# DUF1330 domain-containing protein (Bacteroidota): nanobody interface notes

Target, DUF1330 domain-containing protein: MAITLMVSIKVEDFAKWKAAFDAAASMREKMGIKILGIFQEVVDERSVSLISEYPSLEVAKAILASPEWEAAQQKAGVIGGFQVTYFNKVQ

Starting nanobody (VHH): QVQLVESGGGLVQAGGSLRLSCAASGITDSTFIVGWYRQAPGKERELVAGIVVSGDTGYYADSVKGRFTISRDNAKNTVYLQMNSLKPEDTAVYYCAALLLGPFFLDYWGQGTQVTVSS

Folding the sequences together gives this model.
Amino acid sequence: MAITLMVSIKVEDFAKWKAAFDAAASMREKMGIKILGIFQEVVDERSVSLISEYPSLEVAKAILASPEWEAAQQKAGVIGGFQVTYFNKVQ
Amino acid sequence: QVQLVESGGGLVQAGGSLRLSCAASGITDSTFIVGWYRQAPGKERELVAGIVVSGDTGYYADSVKGRFTISRDNAKNTVYLQMNSLKPEDTAVYYCAALLLGPFFLDYWGQGTQVTVSS
């Protein structure tokens, strides 16, 4: 069952992060990850939230906990604020 | 350098089973996912199943859940796709791929193996 999650992060520079994020689009597709929305906090553009769909809860947890994923986030300029919430889609 | 060799494809009647093998060499610590993908004539390539190597977690496209199982052997040199209850719509060329997330987003692909399911 696919799982919806929200990831909230702080990035050092939005344009740098967004460029890295966009460059990984083909890889996300191959991993089965769908991006449903990307949001910036109304005042601080470096506070970013993503709503996405992963193939399953187990896969999402495995991906997000992996050292490879953490290294990719650091390279993209993620500097903190990492929070993850998992959702059941009701509508 | 990562090399992937698929085997186990062939012709099978609907309801039958096949096991695909992906023999991988050159796999590094930066290999993130090994997956199976398929492409039917006139269609885009689609994810079938993947396994996250750091956690040995398998996942599947909805169309194959409950019928297909991905697994790794203890030596971690081979990834299998057990395909049960095969349907004509499973007919495609099946590709094994290794996805790397290290400092670059790199992917390596095998040559593909044909699976044909007759009705």

All structures and rankings on this page are computed by a structure prediction model, and no experiment has confirmed any of them. Residues are numbered sequentially along each chain shown.

## CDR2 position 57 and the end of CDR3

The first variant carries two substitutions, threonine 57 to valine in CDR2 and phenylalanine 104 to aspartate in CDR3. It ranks higher than the starting design and becomes the incumbent. Thr57 rests against the target's Glu58 and Val59; Val57 keeps both and reaches Ala62 on the same helical face. Phe104 has no steady partner, whereas Asp104 forms a salt bridge with the target's Lys75. Binder Asp107 gives up some packing against Lys30. A greasier side chain beside Val59 and Ala62 and a negative charge near a lysine are both plausible helps, but the two arrive together and cannot be separated.

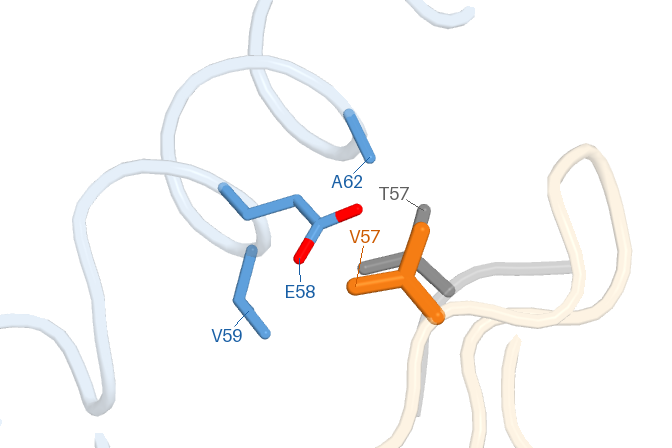
Threonine 57 to valine, with the old side chain in gray, the new one in orange and target residues Glu58, Val59 and Ala62 in blue. Only one of the repeated predictions is pictured each time, with dashes for its possible hydrogen bonds; a bond that most other predictions lack is treated as absent in the text.

On top of that, the second variant makes a single substitution, phenylalanine 105 to asparagine in CDR3. The calculation favors it, and it takes over as the incumbent. Phe105 lies against the target's Ala24, Met27 and Ala72, while Asn105 keeps only Met27. Nearby, binder Leu99 gains contact with Met31, and Asp107 settles back against Lys30. The residue itself touches less, so its own contacts do not explain the gain; better placement of its neighbors is a possible reason, no more than an inference.

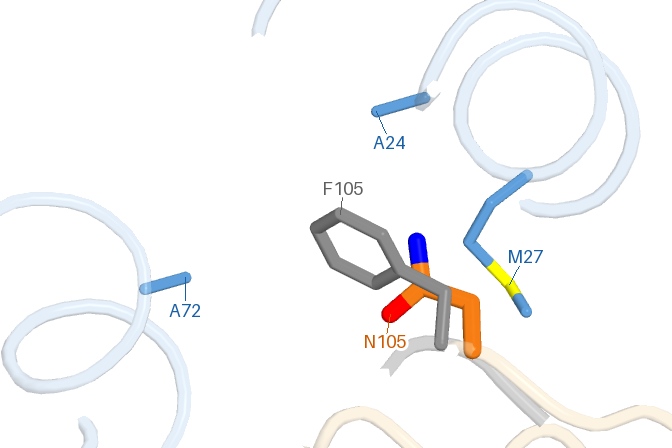
Phenylalanine 105 to asparagine, shown with target residues Ala24, Met27 and Ala72.

Another single substitution follows at the base of CDR3, aspartate 107 to glutamate. This variant ranks lower, and the incumbent stays. Both acids pack against the target's Lys30 and form a salt bridge with it, so the charge pairing survives. What disappears is the contact between binder Leu99 and Met31. Glutamate is one carbon longer, and that extra length may nudge the loop enough to cost Leu99 its place.

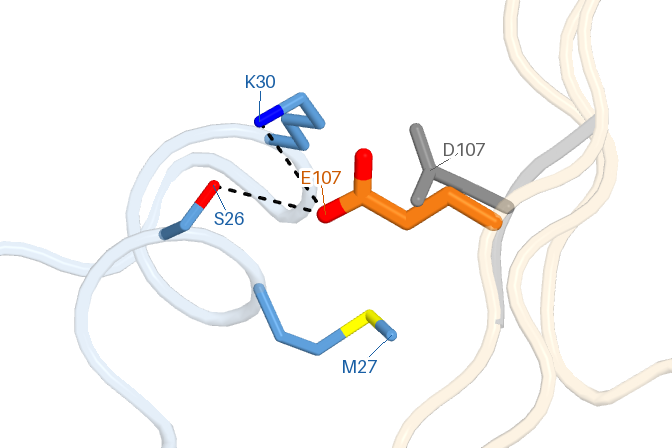
Aspartate 107 to glutamate, shown with target residues Ser26, Met27 and Lys30.

## CDR2 against the target's Val59, Ala62 and Ile63

Valine 52 to threonine is the only substitution in this variant. It ranks far lower than the incumbent, which is kept. Val52 sits in CDR2 and lightly touches the target's Val59, Ala62 and Ile63. With Thr52 the model no longer settles on a trustworthy pose, so there are no new contacts to read. The two side chains are close in size, which points to polarity: a hydroxyl facing a greasy patch is a likely reason for the drop.

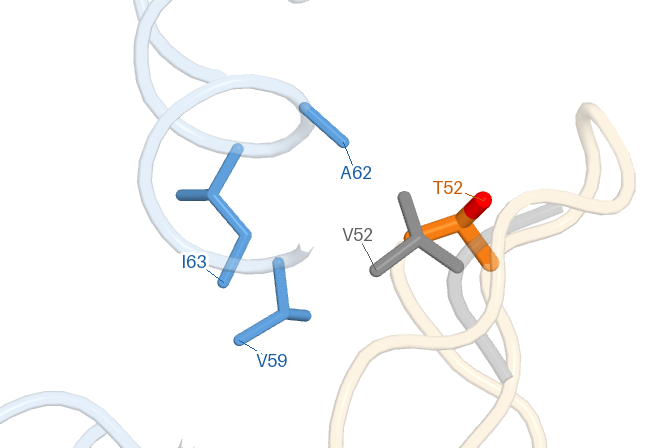
Valine 52 to threonine, with the variant laid onto the earlier design's pose and target residues Val59, Ala62 and Ile63 drawn.

The next variant combines valine 57 to isoleucine, asparagine 105 to phenylalanine and aspartate 107 to alanine. Strongly disfavored by the calculation, it leaves the incumbent in place. Ile57 holds on to the target's Glu58 but loses Val59 and Ala62. Phe105 regains Ala24 alongside Met27. Ala107 still touches Lys30 but has no charge to pair with it, and binder Phe32 loses Glu68. The missing salt bridge may well matter, though three simultaneous changes leave the blame unassigned.

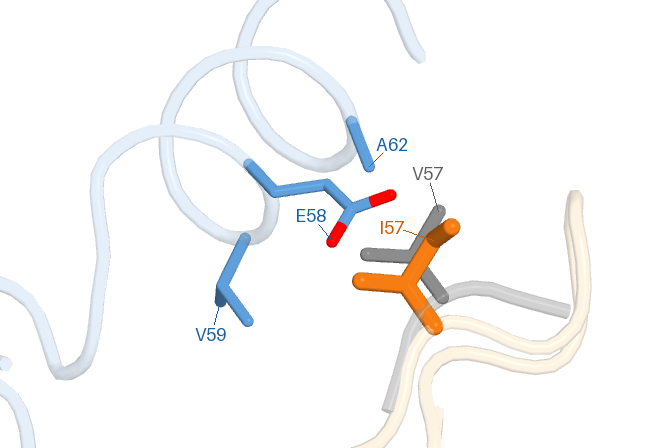
Valine 57 to isoleucine, shown with target residues Glu58, Val59 and Ala62.

Here valine 52 becomes tyrosine, leucine 101 becomes isoleucine and asparagine 105 becomes valine. The variant falls far below the incumbent, which stands, and the nanobody sits differently on the target. Tyr52 looks well connected: its side chain hydrogen-bonds to the backbone of the target's Met31 and packs against Met31, Pro55, Val59 and Ile63. Ile101, in CDR3, now meets Met31 and Ile63, where Leu101 met Met27, Glu68 and Trp69. Val105 still rests on Met27. In the incumbent, binder Tyr59 makes that same kind of hydrogen bond, so the bulky newcomer may be competing for space already in use. New contacts at one residue do not guarantee a better interface overall.

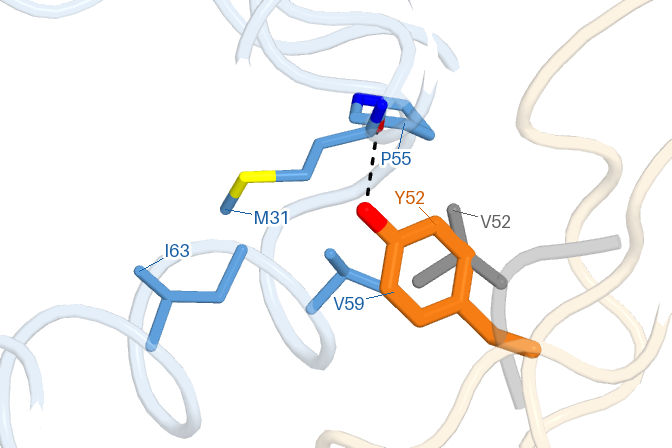
Valine 52 to tyrosine, with the old binder laid onto the new pose and target residues Met31, Pro55, Val59 and Ile63 drawn.

## The aromatic pair, Phe32 and Tyr59

This variant changes phenylalanine 32 in CDR1 to tryptophan and tyrosine 59 in CDR2 to aspartate. It ranks far lower, and the incumbent is unchanged. Phe32 packs against the target's Met31, Ile63, Ser66 and Glu68. Tyr59 lies on Pro55 and Val59, with its side chain hydrogen-bonded to the backbone of Met31. Neither replacement has a reliably modelled position. Aspartate offers a charge where a ring had been packing, a likely handicap, but the share due to Trp32 is unknown.

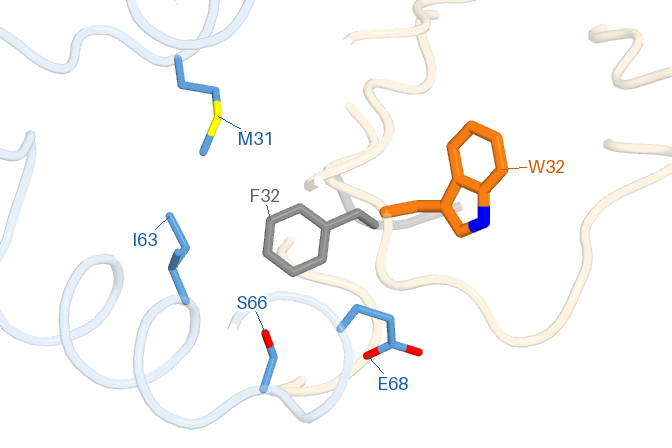
Phenylalanine 32 to tryptophan, shown with target residues Met31, Ile63, Ser66 and Glu68.

Three CDR3 substitutions come together next: aspartate 104 to valine, asparagine 105 to phenylalanine and aspartate 107 to glutamate. The modelled interaction gets much weaker, so the incumbent remains. Asp104 has no steady target contact in the incumbent, its earlier link to Lys75 having lapsed, and Val104 finds none either. Phe105 again reaches Ala24 and Met27, and Glu107 keeps its salt bridge with Lys30. Elsewhere, Tyr59 loses its hydrogen bond to Met31 and Leu99 loses its contact with the same residue. The Leu99 loss also accompanies glutamate 107 on its own, which makes a disturbed loop the likelier explanation.

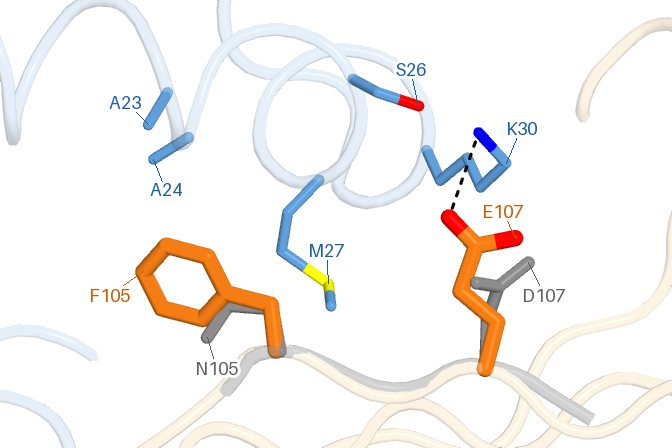
Aspartate 107 to glutamate and asparagine 105 to phenylalanine, shown with target residues Ala23, Ala24, Ser26, Met27 and Lys30.

Tyrosine 59 to lysine is paired with leucine 100 to tyrosine in the following variant. It too ranks far below the incumbent, which is retained. No dependable pose emerges, so only the old contacts can be discussed. Tyr59 supplies a ring against the target's Pro55 and Val59 plus the hydrogen bond to Met31; Leu100, in CDR3, merely grazes Met27. Lysine has no ring to offer, which is a reasonable guess at the cause, although Tyr100 is not cleared.

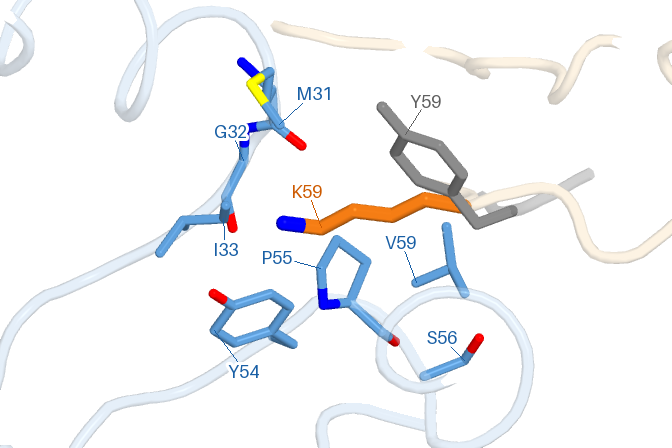
Tyrosine 59 to lysine, with the variant laid onto the earlier design's pose and target residues Met31, Gly32, Ile33, Tyr54, Pro55, Ser56 and Val59 drawn.

Another variant joins phenylalanine 32 to tryptophan, valine 52 to threonine and leucine 106 to isoleucine. It drops far down the ranking and the incumbent holds. Once more the model gives no reliable placement. Phe32 and Val52 both face the greasy side of the target around Ile63, while Leu106 only brushes Met27. Threonine 52 is enough for a large drop by itself, so it could account for this result; what Trp32 and Ile106 add is not resolved.

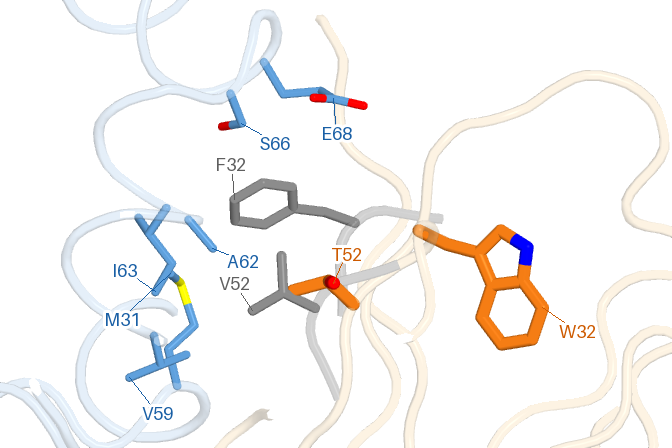
Phenylalanine 32 to tryptophan and valine 52 to threonine, with the variant laid onto the earlier design's pose and target residues Met31, Val59, Ala62, Ile63, Ser66 and Glu68 drawn.

## CDR3 across the target's Met27, Trp69 and Lys75

Asparagine 105 to phenylalanine, leucine 106 to tyrosine and aspartate 107 to glutamate make up this variant. The calculation disfavors it heavily, and the incumbent carries on. Phe105 touches Ala24 and Met27, Tyr106 grazes Met27 just as Leu106 does, and Glu107 adds a hydrogen bond to the target's Ser26 while keeping Lys30. Yet Tyr59 again loses its hydrogen bond to Met31, and Leu99 its contact there. The same two losses appear in the earlier variant that shares Phe105 and Glu107, which suggests that this pair, rather than Tyr106, disturbs the interface.

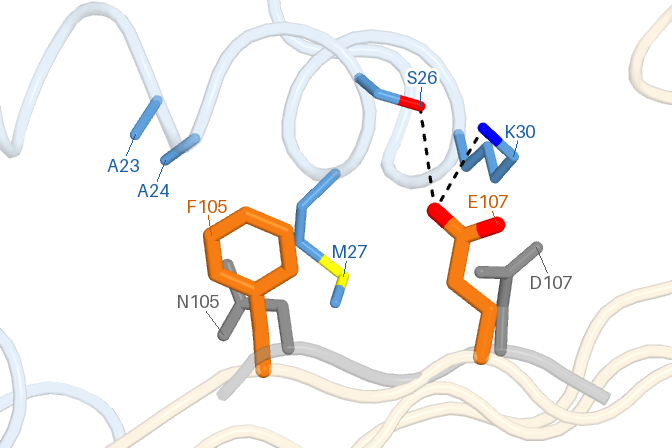
Aspartate 107 to glutamate and asparagine 105 to phenylalanine, shown with target residues Ala23, Ala24, Ser26, Met27 and Lys30.

The next three substitutions are glycine 55 to alanine in CDR2, and leucine 101 to phenylalanine and aspartate 104 to phenylalanine in CDR3. This variant ranks higher and becomes the new incumbent. Phe101 keeps Leu101's contacts with the target's Met27, Glu68 and Trp69 and adds Met31. Phe104, restoring the starting residue, lies against Lys75, where Asp104 had no steady contact. Binder Pro103 now packs against Ala71 and Lys75. Ala55 just reaches Ala62, though Val57 lets go of it. A larger aromatic surface over the methionines and tryptophan is a sensible reason, but the credit belongs to the set.

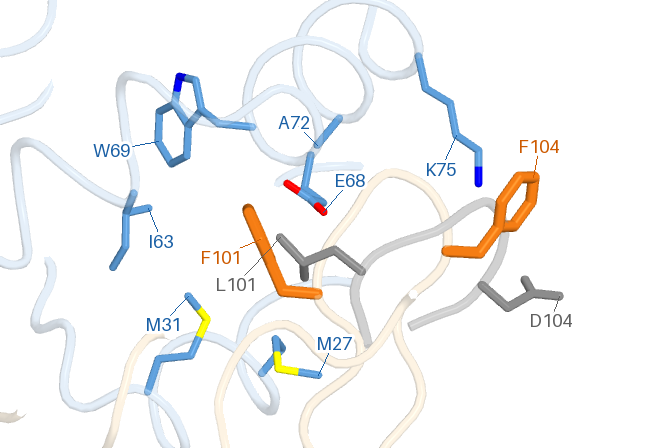
Leucine 101 to phenylalanine and aspartate 104 to phenylalanine, shown with target residues Met27, Met31, Ile63, Glu68, Trp69, Ala72 and Lys75.

Phenylalanine 32 to lysine, leucine 99 to glutamine and proline 103 to tyrosine arrive together. The variant ranks far lower and the incumbent stays. Its pose is too uncertain to interpret. In the incumbent, Phe32 covers Met31 and Ile63, Leu99 packs against Met27, Lys30 and Met31, and Pro103 sits on Ala71 and Lys75, with its backbone hydrogen-bonded to Lys75. Two greasy side chains give way to polar ones, a probable burden, though none of the three is tested apart here.

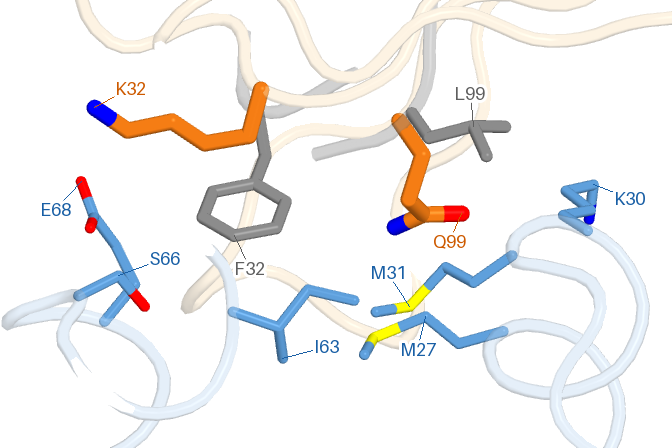
Phenylalanine 32 to lysine and leucine 99 to glutamine, shown with target residues Met27, Lys30, Met31, Ile63, Ser66 and Glu68.

Isoleucine 33 to threonine in CDR1 is combined with phenylalanine 101 to threonine. A large fall follows, leaving the incumbent as it was. Thr33 still touches the target's Met31, but Thr101 keeps only Met27 and Glu68, losing Met31 and Trp69. Some contacts appear elsewhere, including a hydrogen bond from the side chain of binder Lys65 to the backbone of Pro55. Others go, among them the hydrogen bond from Tyr59 to Met31. Losing the ring at 101 is the more visible damage, yet Thr33 may contribute.

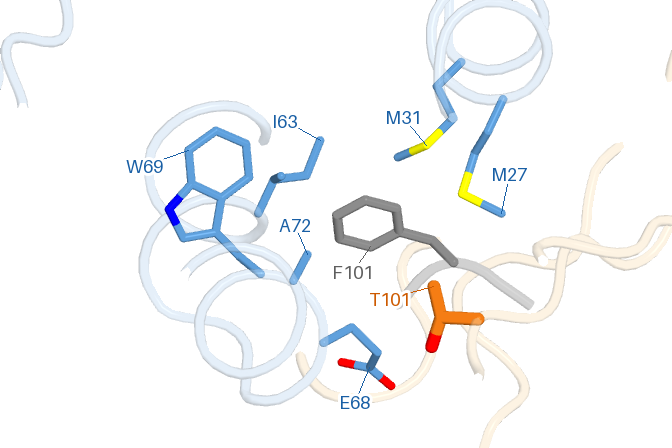
Phenylalanine 101 to threonine, shown with target residues Met27, Met31, Ile63, Glu68, Trp69 and Ala72.

A single substitution, phenylalanine 101 to lysine, now isolates that position. It ranks far below the incumbent, which is kept. Phe101 spans the target's Met27, Met31, Glu68 and Trp69; with Lys101 the model finds no pose worth reading. Glu68 could in principle attract a lysine, but that evidently does not make up for the ring. A charged chain among largely hydrophobic neighbors is the likely problem.

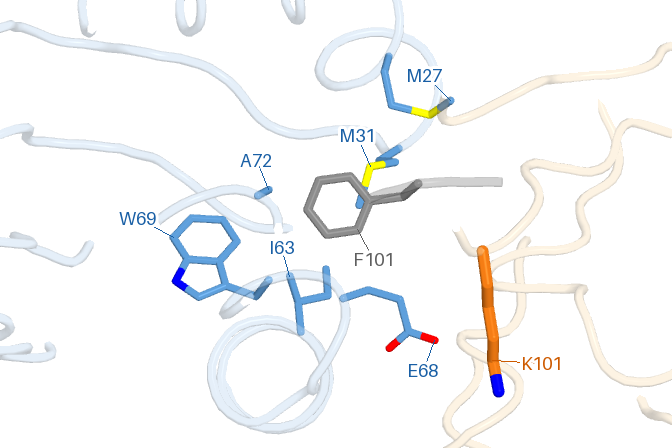
Phenylalanine 101 to lysine, with the variant laid onto the earlier design's pose and target residues Met27, Met31, Ile63, Glu68, Trp69 and Ala72 drawn.

Leucine 99 to glutamate is tried alone. The modelled interaction weakens greatly, and the incumbent remains. Glu99 does form a salt bridge with the target's Lys30 and still touches Met27, but it loses Met31. The pose shifts as well: Phe32 parts from Ile63, Phe101 from Met27, and Tyr59 gives up its hydrogen bond to Met31. Since Asp107 already pairs with Lys30, a second acid probably adds little there while sacrificing greasy contact.

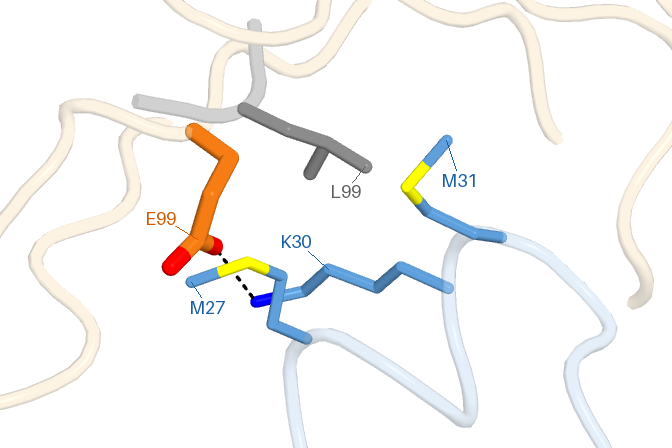
Leucine 99 to glutamate, shown with target residues Met27, Lys30 and Met31.

## Back to position 57, and the loop tips

Valine 57 to arginine stands alone in this variant. It ranks far lower, so the incumbent is not replaced. Arg57 still packs against the target's Glu58, without a recorded salt bridge. The losses lie in CDR3: Phe101 leaves Met31, and Pro103 loses both Ala71 and its backbone hydrogen bond to Lys75. Arginine's length and charge may suit this spot poorly, but its own contacts do not show why the effect is so large.

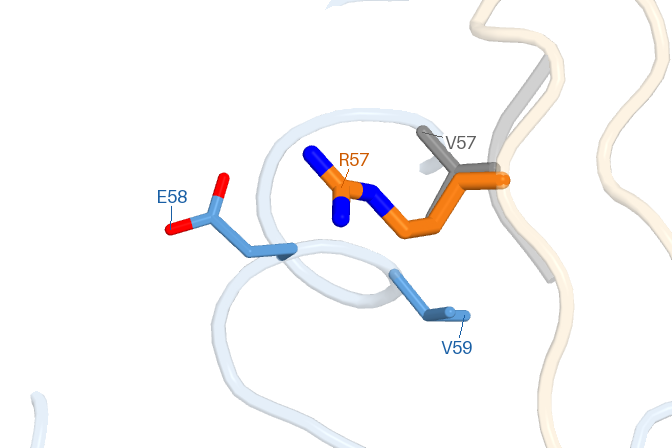
Valine 57 to arginine, shown with target residues Glu58 and Val59.

Valine 57 to glycine, leucine 99 to tyrosine and leucine 106 to tryptophan form the next set. The result is again far lower, with the incumbent retained and no dependable pose. Gly57 has no side chain to lay against Glu58, and Tyr99 and Trp106 are much bulkier than the leucines they replace near Met27. Crowding is a fair guess, but the three effects cannot be told apart.

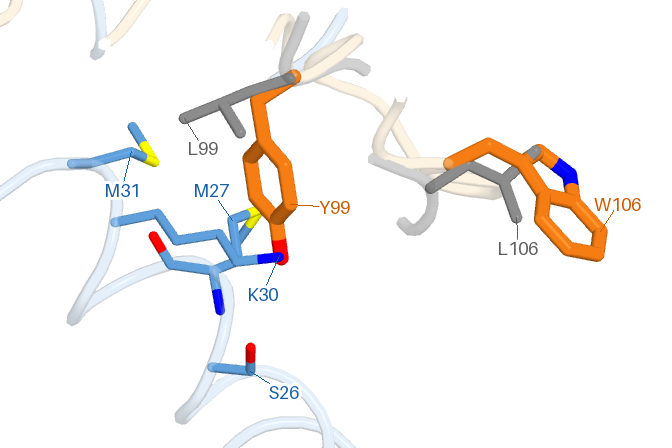
Leucine 99 to tyrosine and leucine 106 to tryptophan, shown with target residues Ser26, Met27, Lys30 and Met31.

Phenylalanine 32 to asparagine is joined by leucine 100 to glutamate. This variant ranks level with the incumbent, which therefore stays. Asn32 only grazes the target's Glu68, giving up Met31, Ile63 and Ser66, and Glu100 touches Met27 as lightly as Leu100 does. Meanwhile Tyr59 gains packing against Met31, and Pro103 reaches Ala72. These gains may offset the loss of the ring, or one substitution may mask the other.

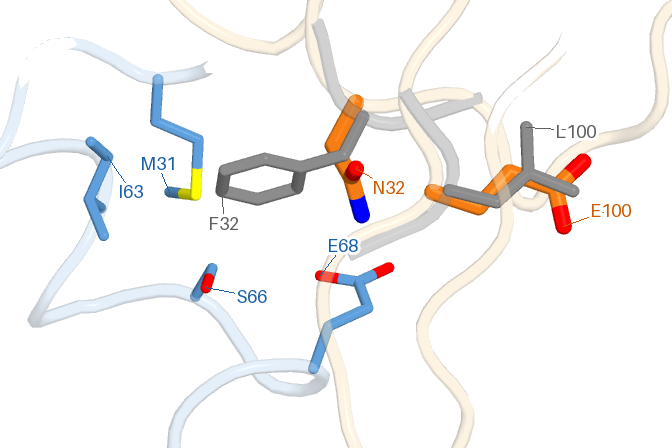
Phenylalanine 32 to asparagine and leucine 100 to glutamate, shown with target residues Met31, Ile63, Ser66 and Glu68.

## The best design

The overall best is the incumbent with Ala55, Val57, Phe101 and Asn105, which ranks far higher than the starting design. Position 104 is phenylalanine, as at the start.

Final nanobody: QVQLVESGGGLVQAGGSLRLSCAASGITDSTFIVGWYRQAPGKERELVAGIVVSADVGYYADSVKGRFTISRDNAKNTVYLQMNSLKPEDTAVYYCAALLFGPFNLDYWGQGTQVTVSS

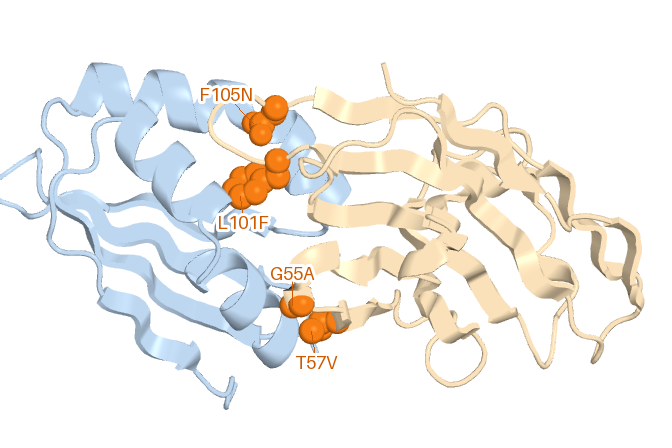
The whole final complex, with the target in pale blue, the binder in pale orange and the side chains that differ from the start as orange spheres.

## What this target wants from a binder

The predictions favor a greasy, partly aromatic surface over the target's Met27, Met31, Val59, Ile63 and Trp69, with one well-placed acid for Lys30.

In CDR3, position 101 wants a large aromatic side chain: phenylalanine comes in with a gain, and lysine alone is costly. Position 99 wants leucine, since glutamate alone falls far despite its salt bridge. Aspartate suits 107 better than glutamate, and asparagine suits 105 better than phenylalanine. Position 104 is less clear, as aspartate and phenylalanine each appear in a favored set.

In CDR2, valine at 52 should not become threonine, and valine at 57 should not become arginine. Tyrosine 59 looks valuable for its ring and its hydrogen bond to Met31, although its replacements were only tested in company. Phe32 in CDR1 makes many contacts, yet the level result with asparagine leaves its importance open.

The main things to avoid are charged or polar side chains facing the greasy patch, and judging a substitution by its own new contacts alone. Several variants gain a hydrogen bond or salt bridge and still rank far lower, often as contacts elsewhere are lost.